# Reading a nanobody interface with SdhE

The target was the FAD assembly factor SdhE from a Rhodospirillaceae bacterium, and the binder was a 119-residue nanobody.

Target sequence: MTDQHQTRRQRLLYQSKRRGSKEADMVIGQFAIENLQVMTSLELDQFEALLQENDPDLMAWVSGIVTPPEKHMNSVFNRICHFKNIKLNH

Starting nanobody: QVKLQESGGGLVQPGESLTLSCAVSVRSFSTLILGWYRQAPGKQREMVASISPAGRTLYLDSVKGRFTVSRDNTKNTVKLQMNSLKPEDTAIYYCNAFRFRGGPVDEYWGQGTQVTVSS

Here is the predicted structure of the unmutated complex.
Amino acid sequence: MTDQHQTRRQRLLYQSKRRGSKEADMVIGQFAIENLQVMTSLELDQFEALLQENDPDLMAWVSGIVTPPEKHMNSVFNRICHFKNIKLNH
Amino acid sequence: QVKLQESGGGLVQPGESLTLSCAVSVRSFSTLILGWYRQAPGKQREMVASISPAGRTLYLDSVKGRFTVSRDNTKNTVKLQMNSLKPEDTAIYYCNAFRFRGGPVDEYWGQGTQVTVSS
Repeated sequence: MTDQHQTRRQRLLYQSKRRGSKEADMVIGQFAIENLQVMTSLELDQFEALLQENDPDLMAWVSGIVTPPEKHMNSVFNRICHFKNIKLNH
Repeated sequence: QVKLQESGGGLVQPGESLTLSCAVSVRSFSTLILGWYRQAPGKQREMVASISPAGRTLYLDSVKGRFTVSRDNTKNTVKLQMNSLKPEDTAIYYCNAFRFRGGPVDEYWGQGTQVTVSS
């Protein structure tokens, strides 16, 4: 199994950049470009779990309109939310 | 050297209030995103509240309306006002700070303060 190494990060980066909407690609994809390489194993687990969610739910949570399920109330989700508002001027 | 120092934890009864405070000695305080996390025995650490440099907040659903996060850029502190405490709020509460740079996130954690709400 190599998904806990560079192959895992490459797969998650690809998945992040191909969400299918311009907003999701920009927020999640750009976040992944800047942060994936330095994530710990736990943070990669948290990020991967978040990426398994569908785009409408994910974008509603990241926008702050709806709070996600408790399992996503973690540092990775918090960073994504603030990344959108600070780095992307939204 | 301690970068984040929590205070204000303790033992209280249900319905009571506590204020947690975190003294932050990280450079450029006004650029930090600040937050409070908690971890109960046998559970994963969860985000309770966060506040951005611009004052935008995010809360765990179960604490909305009861907890308020605030920041003071002149005293370099972040506070968590916890009202209407319940036994399920029992946990170690951690102060967290991070900022974005042109690369990896700078992130800092405190050592934690115990909050116990007796049943």

Residues are numbered sequentially along each chain, without an antibody numbering scheme. All structures and effects on binding described here were computed, and none was tested experimentally.

The starting design sat against a target helix bearing Asn78, Arg79 and His82. The binder's framework reached the preceding loop, where its Met47 formed a backbone hydrogen bond with target Met73. CDR1 and CDR2 approached His82, while CDR3 lay across Arg79 and extended to target Val38. Each candidate was compared with its parent, the best design up to that point.

## Candidate 1: F100W

Binder Phe100, in CDR3, rested against target Arg79, His82, Phe83 and Lys87. Replacing it with tryptophan was predicted to be harmful, and the parent was kept. The indole gained a hydrogen bond to target Asn35 but left Lys87. The larger ring may have fitted less comfortably, despite the added bond.

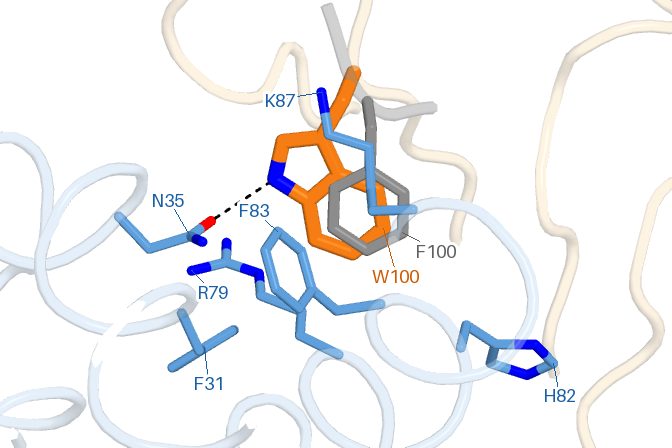
F100W near target Asn35, Arg79, His82 and Phe83, with the old side chain gray, the new one orange and target residues blue. In every panel, a dashed line is a polar contact in that particular model; the discussion ignores those that don't recur across predictions.

## Candidate 2: P104Y

Further along CDR3, Pro104 lay against target Val38. Tyrosine here was predicted to be severely damaging and was dropped. No reliable binding arrangement emerged, possibly because a broad, rigid ring was hard to accommodate beside Val38.

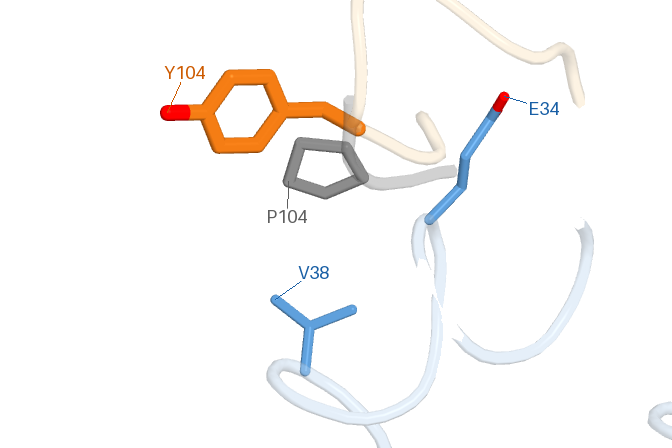
P104Y overlaid on the parent's pose, beside target Glu34 and Val38.

## Candidate 3: S52Y

Ser52 in the binder's CDR2 only grazed target His82. The tyrosine substitution was predicted to be very harmful, so serine stayed. The complex could not be modeled with confidence. A lightly touching residue may still have little room around it, and tyrosine probably crowded the helix.

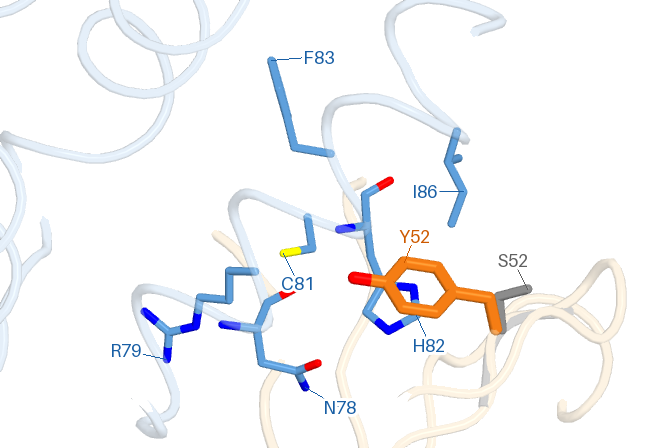
S52Y superimposed on the parent's pose, near target Asn78, Cys81 and His82.

## Candidate 4: S52L/R56T

This candidate changed Ser52, at the edge of target His82, together with binder Arg56, which hydrogen-bonded to the backbone of target Ser63 and leaned on Asn85. The pair was predicted to be highly damaging and was discarded. With no dependable pose, crowding by leucine could not be distinguished from the loss of arginine's reach.

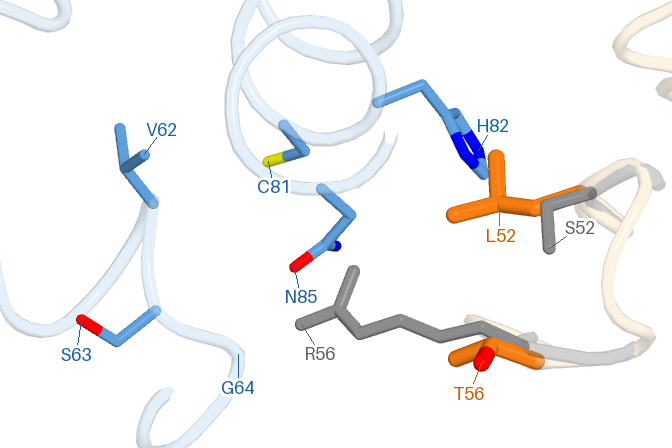
S52L/R56T placed on the parent's pose, with target Ser63, His82 and Asn85.

## Candidate 5: I33V/G102D

Ile33 in CDR1 contacted target His82 and Ile86, whereas Gly102 in CDR3 had no stable partner. Together, the substitutions were predicted to be advantageous, and this candidate became the parent.

Val33 retained His82 and gave up Ile86, which binder Phe100 now touched while leaving Arg79. Asp102 made no consistent contact. A smaller residue at 33 may have eased packing, or the acid may have suited the basic target surface nearby, but neither change was tested alone.

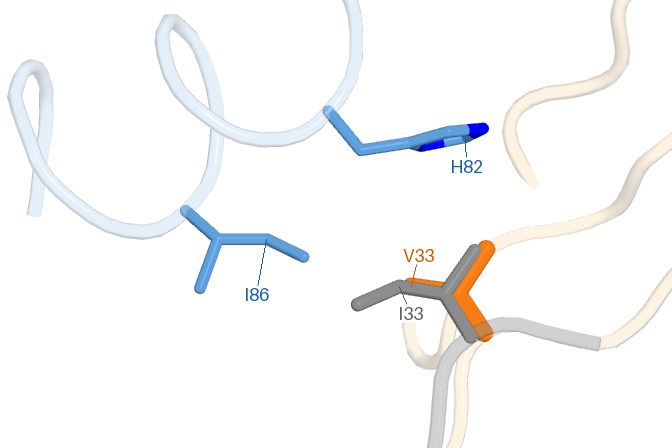
I33V beside target His82 and Ile86.

## Candidate 6: Y59T/F98P

Binder Tyr59, in CDR2, brushed target Thr67 and Met73, while Phe98 in CDR3 covered Arg79 and His82. Changing both was predicted to be strongly harmful, and the parent stood. No convincing pose was found. Proline removes the aromatic ring and constrains the backbone, making it a plausible cause, although the threonine may have contributed.

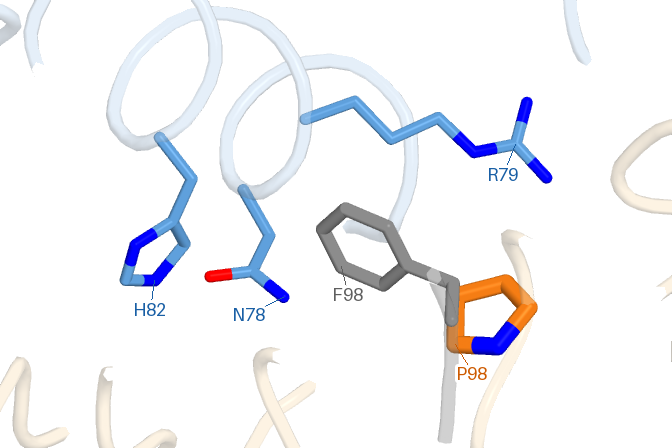
F98P overlaid on the parent's pose, facing target Asn78, Arg79 and His82.

## Candidate 7: Y59L

Here binder Tyr59, with its marginal contacts to target Thr67 and Met73, was changed alone. Leucine was predicted to be harmless but offered no gain and was not adopted. It skimmed the same residues, suggesting that the interface depended little on the tyrosine's ring or hydroxyl.

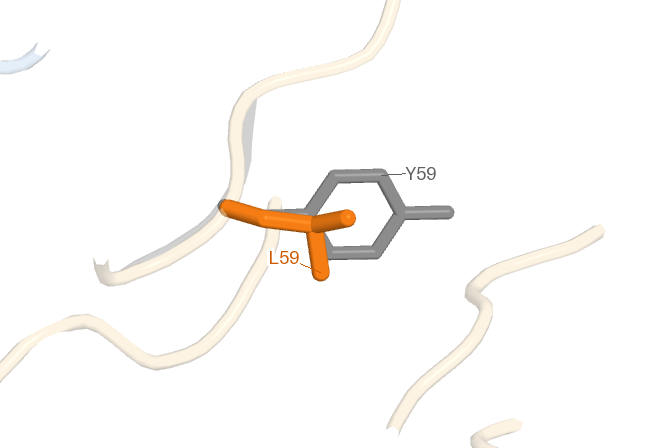
Y59L, with no target residue close enough to be drawn.

## Candidate 8: R56S/Y59F

In the parent, binder Arg56 reached the target's Ser63 backbone and Asn85, and Tyr59 lightly touched Thr67 and Met73. This combination was predicted to be severely damaging and was rejected.

The nanobody shifted. Ser56 only grazed His82 and Asn85, and Phe59 had no steady contact. Binder Lys64 also lost its hydrogen bond to Thr67, and binder Leu60 left target Glu70. Since position 59 had accepted leucine, shortening Arg56 was the likelier cause, though it was not isolated.

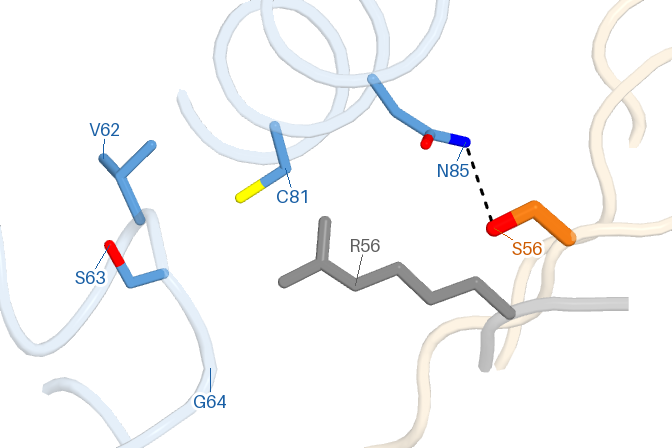
R56S near target Ser63, Cys81 and Asn85.

## Candidate 9: P104M

Binder Pro104, lying against target Val38, was exchanged for methionine. The change was predicted to be tolerated, with no clear advantage, so proline remained. Met104 made only glancing contact with target Glu34, and binder Phe100 regained Arg79. A flexible chain could perhaps move aside where tyrosine could not.

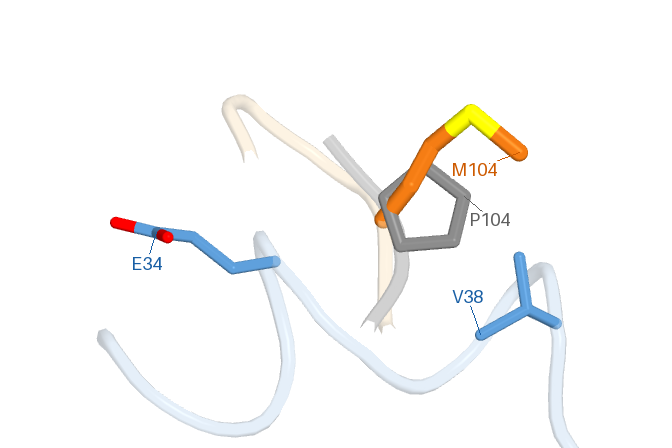
P104M with target Glu34 and Val38.

## Candidate 10: V33L

Binder Val33 sat against target His82. Leucine in its place was predicted to be very damaging and was not kept. The model gave no trustworthy pose. Isoleucine, of the same size, had been accommodated in the starting design, so shape probably mattered: valine and isoleucine branch next to the backbone, whereas leucine branches further out.

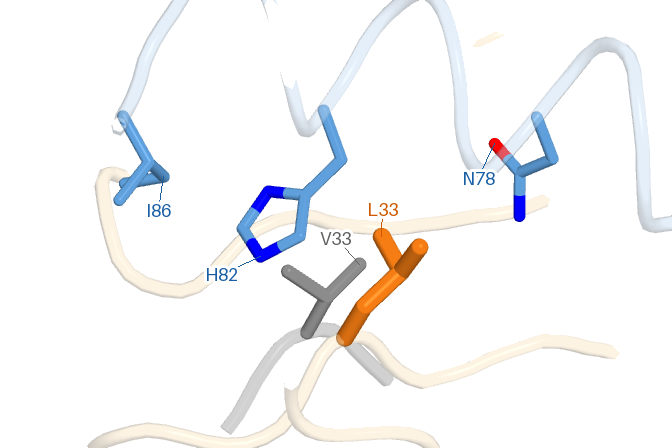
V33L near target Asn78, His82 and Ile86.

## Candidate 11: S50R/L58M

In CDR2, Ser50 hydrogen-bonded to target Asn78 and His82, and Leu58 touched target Cys81. The double substitution was predicted to be highly harmful, leaving the parent in place. No well-defined complex resulted. Arginine may have been too long for the space serine occupied against the helix, but methionine's share could not be separated.

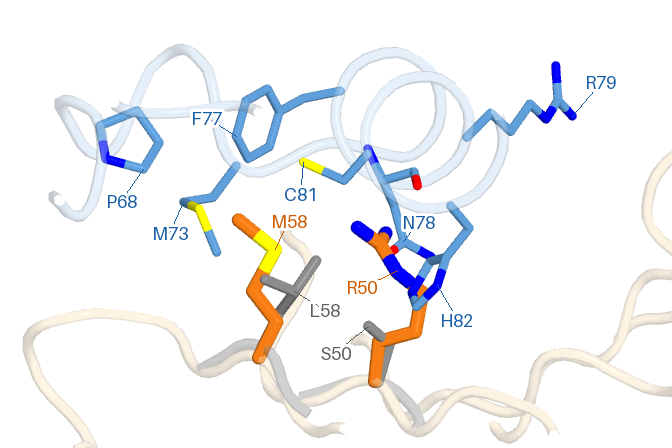
S50R/L58M superimposed on the parent's pose, near target Phe77, Asn78, Cys81 and His82.

## Candidate 12: F100N

Binder Phe100 now lay among target His82, Phe83, Ile86 and Lys87. Asparagine was predicted to be helpful, and the candidate became the new parent.

Asn100 traded the ring's packing for a hydrogen bond to the His82 backbone. Binder Asp102 gained a salt bridge with target Lys84, Phe98 added contact with Asn78, and framework Tyr37 touched target Asn74. Meanwhile, the binder lost hydrogen bonds from Tyr37 to Asn78 and from Ser50 to His82, along with Arg56's contact with Asn85. A compact amide may have suited the backbone at the end of the helix and let CDR3 settle differently.

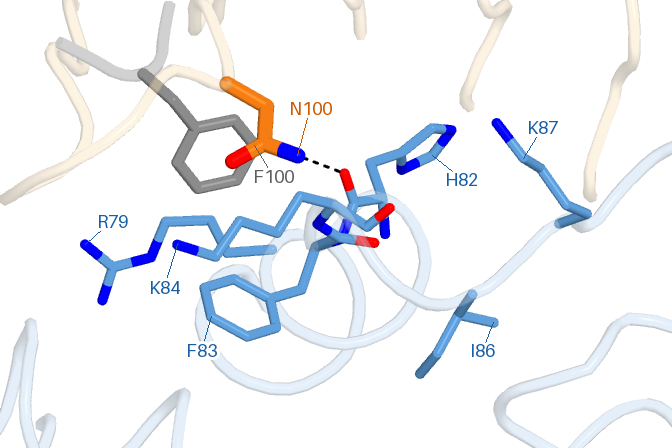
F100N near target His82, Phe83, Lys84 and Ile86.

## Candidate 13: S52L

Binder Ser52, still just brushing target His82, was changed to leucine on its own. This was predicted to be severely harmful, and serine was retained. Again there was no reliable pose. Leucine alone was thus enough to disrupt this parent, which, with the tyrosine result, suggested a tight size limit.

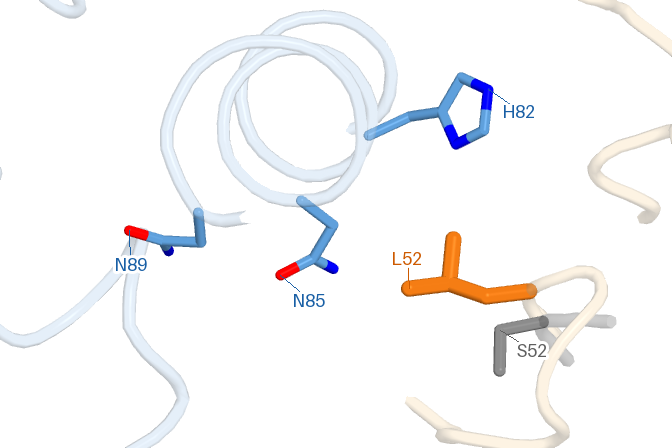
S52L near target His82, Asn85 and Asn89.

## Candidate 14: Y59H/F98M

Binder Tyr59 skimmed target Thr67 and Met73, and Phe98 spread over Asn78, Arg79 and His82. The pair of substitutions was predicted to be damaging and was set aside.

Both new residues kept those partners, and binder Leu58 gained contact with Thr67. However, the Ser50 hydrogen bond to target Asn78 and the Asp102 salt bridge to target Lys84 disappeared. Methionine may have braced the interface less well than a flat ring, although histidine could also have played a part.

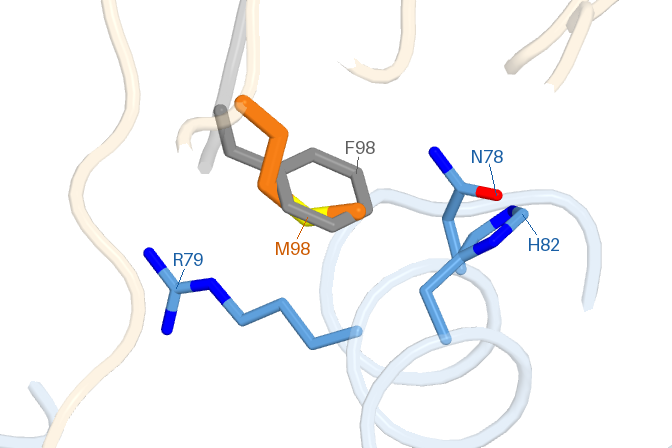
F98M against target Asn78, Arg79 and His82.

## Candidate 15: V33I/N100Q

Both binder residues met target His82, Val33 through packing and Asn100 through a hydrogen bond to its backbone. Lengthening each by one carbon was predicted to be harmless, though no better, and the parent was unchanged. Ile33 and Gln100 both rested on His82, without the backbone bond. That bond therefore seemed dispensable in this combination, and valine showed no clear edge over isoleucine.

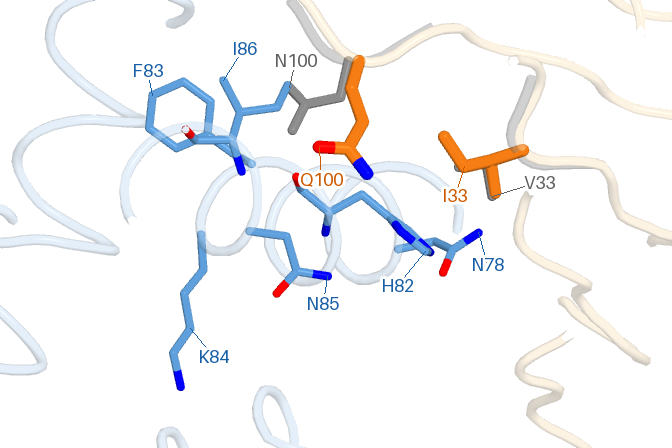
V33I/N100Q around target Asn78, His82 and Phe83.

## Candidate 16: S50T

Binder Ser50 hydrogen-bonded to target Asn78. Threonine was predicted to be harmful and was not carried forward. It preserved the bond and added packing against Asn78, so the contacts did not explain the decline. Even an extra methyl group may have been too much here.

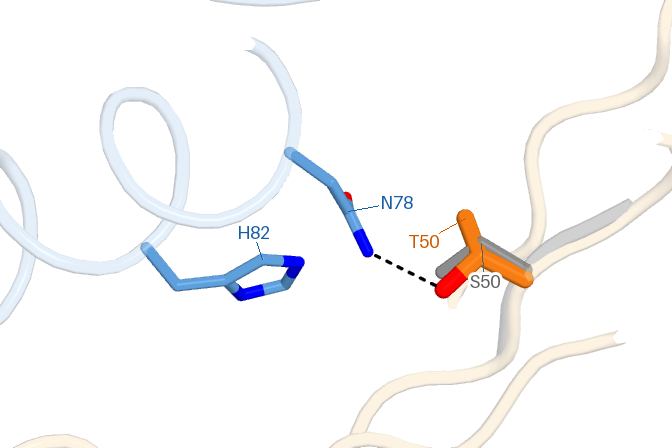
S50T beside target Asn78 and His82.

## Candidate 17: G103H/P104K

In CDR3, Gly103 lay at the fringe of target Glu34, and Pro104 touched Val38. The combination was predicted to be tolerated, without improving on the parent, which was kept. The His103 backbone hydrogen-bonded to target Arg79, while Lys104 retained Val38 and formed a salt bridge with target Glu43. Binder Val105 lost its backbone hydrogen bond to target Asn35, perhaps offsetting these gains.

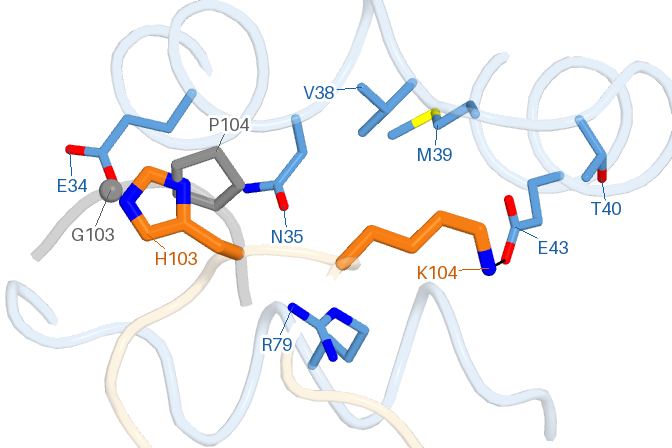
G103H/P104K with the parent overlaid on the new pose, near target Glu34, Val38, Glu43 and Arg79.

## Candidate 18: F98Q

Binder Phe98 covered target Asn78, Arg79 and His82. A glutamine substitution was predicted to be damaging, so phenylalanine stayed. Gln98 hydrogen-bonded to the target's Ser75 backbone and kept Arg79, but left Asn78 and His82. Binder Asn100 gained contact with Ile86, and Asp102 switched its salt bridge from Lys84 to Lys87. The new polar bond apparently could not replace the ring's broad coverage.

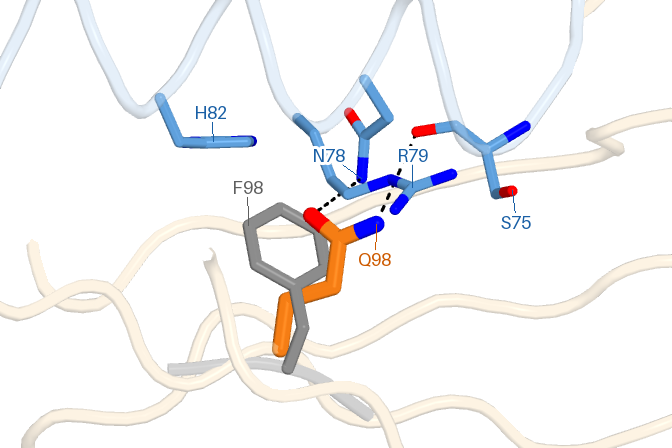
F98Q with target Ser75, Asn78, Arg79 and His82.

## The resulting design

The best design overall was candidate 12, carrying I33V/F100N/G102D. It was predicted to be far better than the start, although its modeled interface was only moderately confident.

Final nanobody: QVKLQESGGGLVQPGESLTLSCAVSVRSFSTLVLGWYRQAPGKQREMVASISPAGRTLYLDSVKGRFTVSRDNTKNTVKLQMNSLKPEDTAIYYCNAFRNRDGPVDEYWGQGTQVTVSS

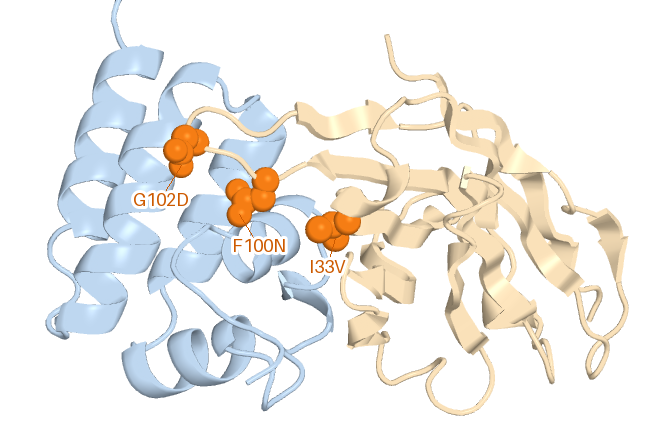
The final complex, with the target pale blue, the binder pale orange and side chains that differ from the start shown as orange spheres.

## What the predictions favored against SdhE

The modeled interface centered on target Asn78, Arg79 and His82. Facing them, the predictions favored phenylalanine at binder position 98, valine or isoleucine at 33, and small serines at 50 and 52. Position 100 did better with a compact amide than with an aromatic ring, and Asp102 then paired with target Lys84. Arg56, which ended up bonded to His82, appeared worth keeping, though it was never changed alone.

Untested supporting contacts joined binder Met47 to target Met73, binder Lys64 to target Thr67, and binder Glu107 to target Arg79. Positions 59 and 104 offered some freedom but no predicted gain.

The predictions argued against added bulk at 50 or 52, leucine at 33, tryptophan at 100, tyrosine at 104 and loss of the ring at 98. Close fit against the central helix appeared to matter more than extra contacts.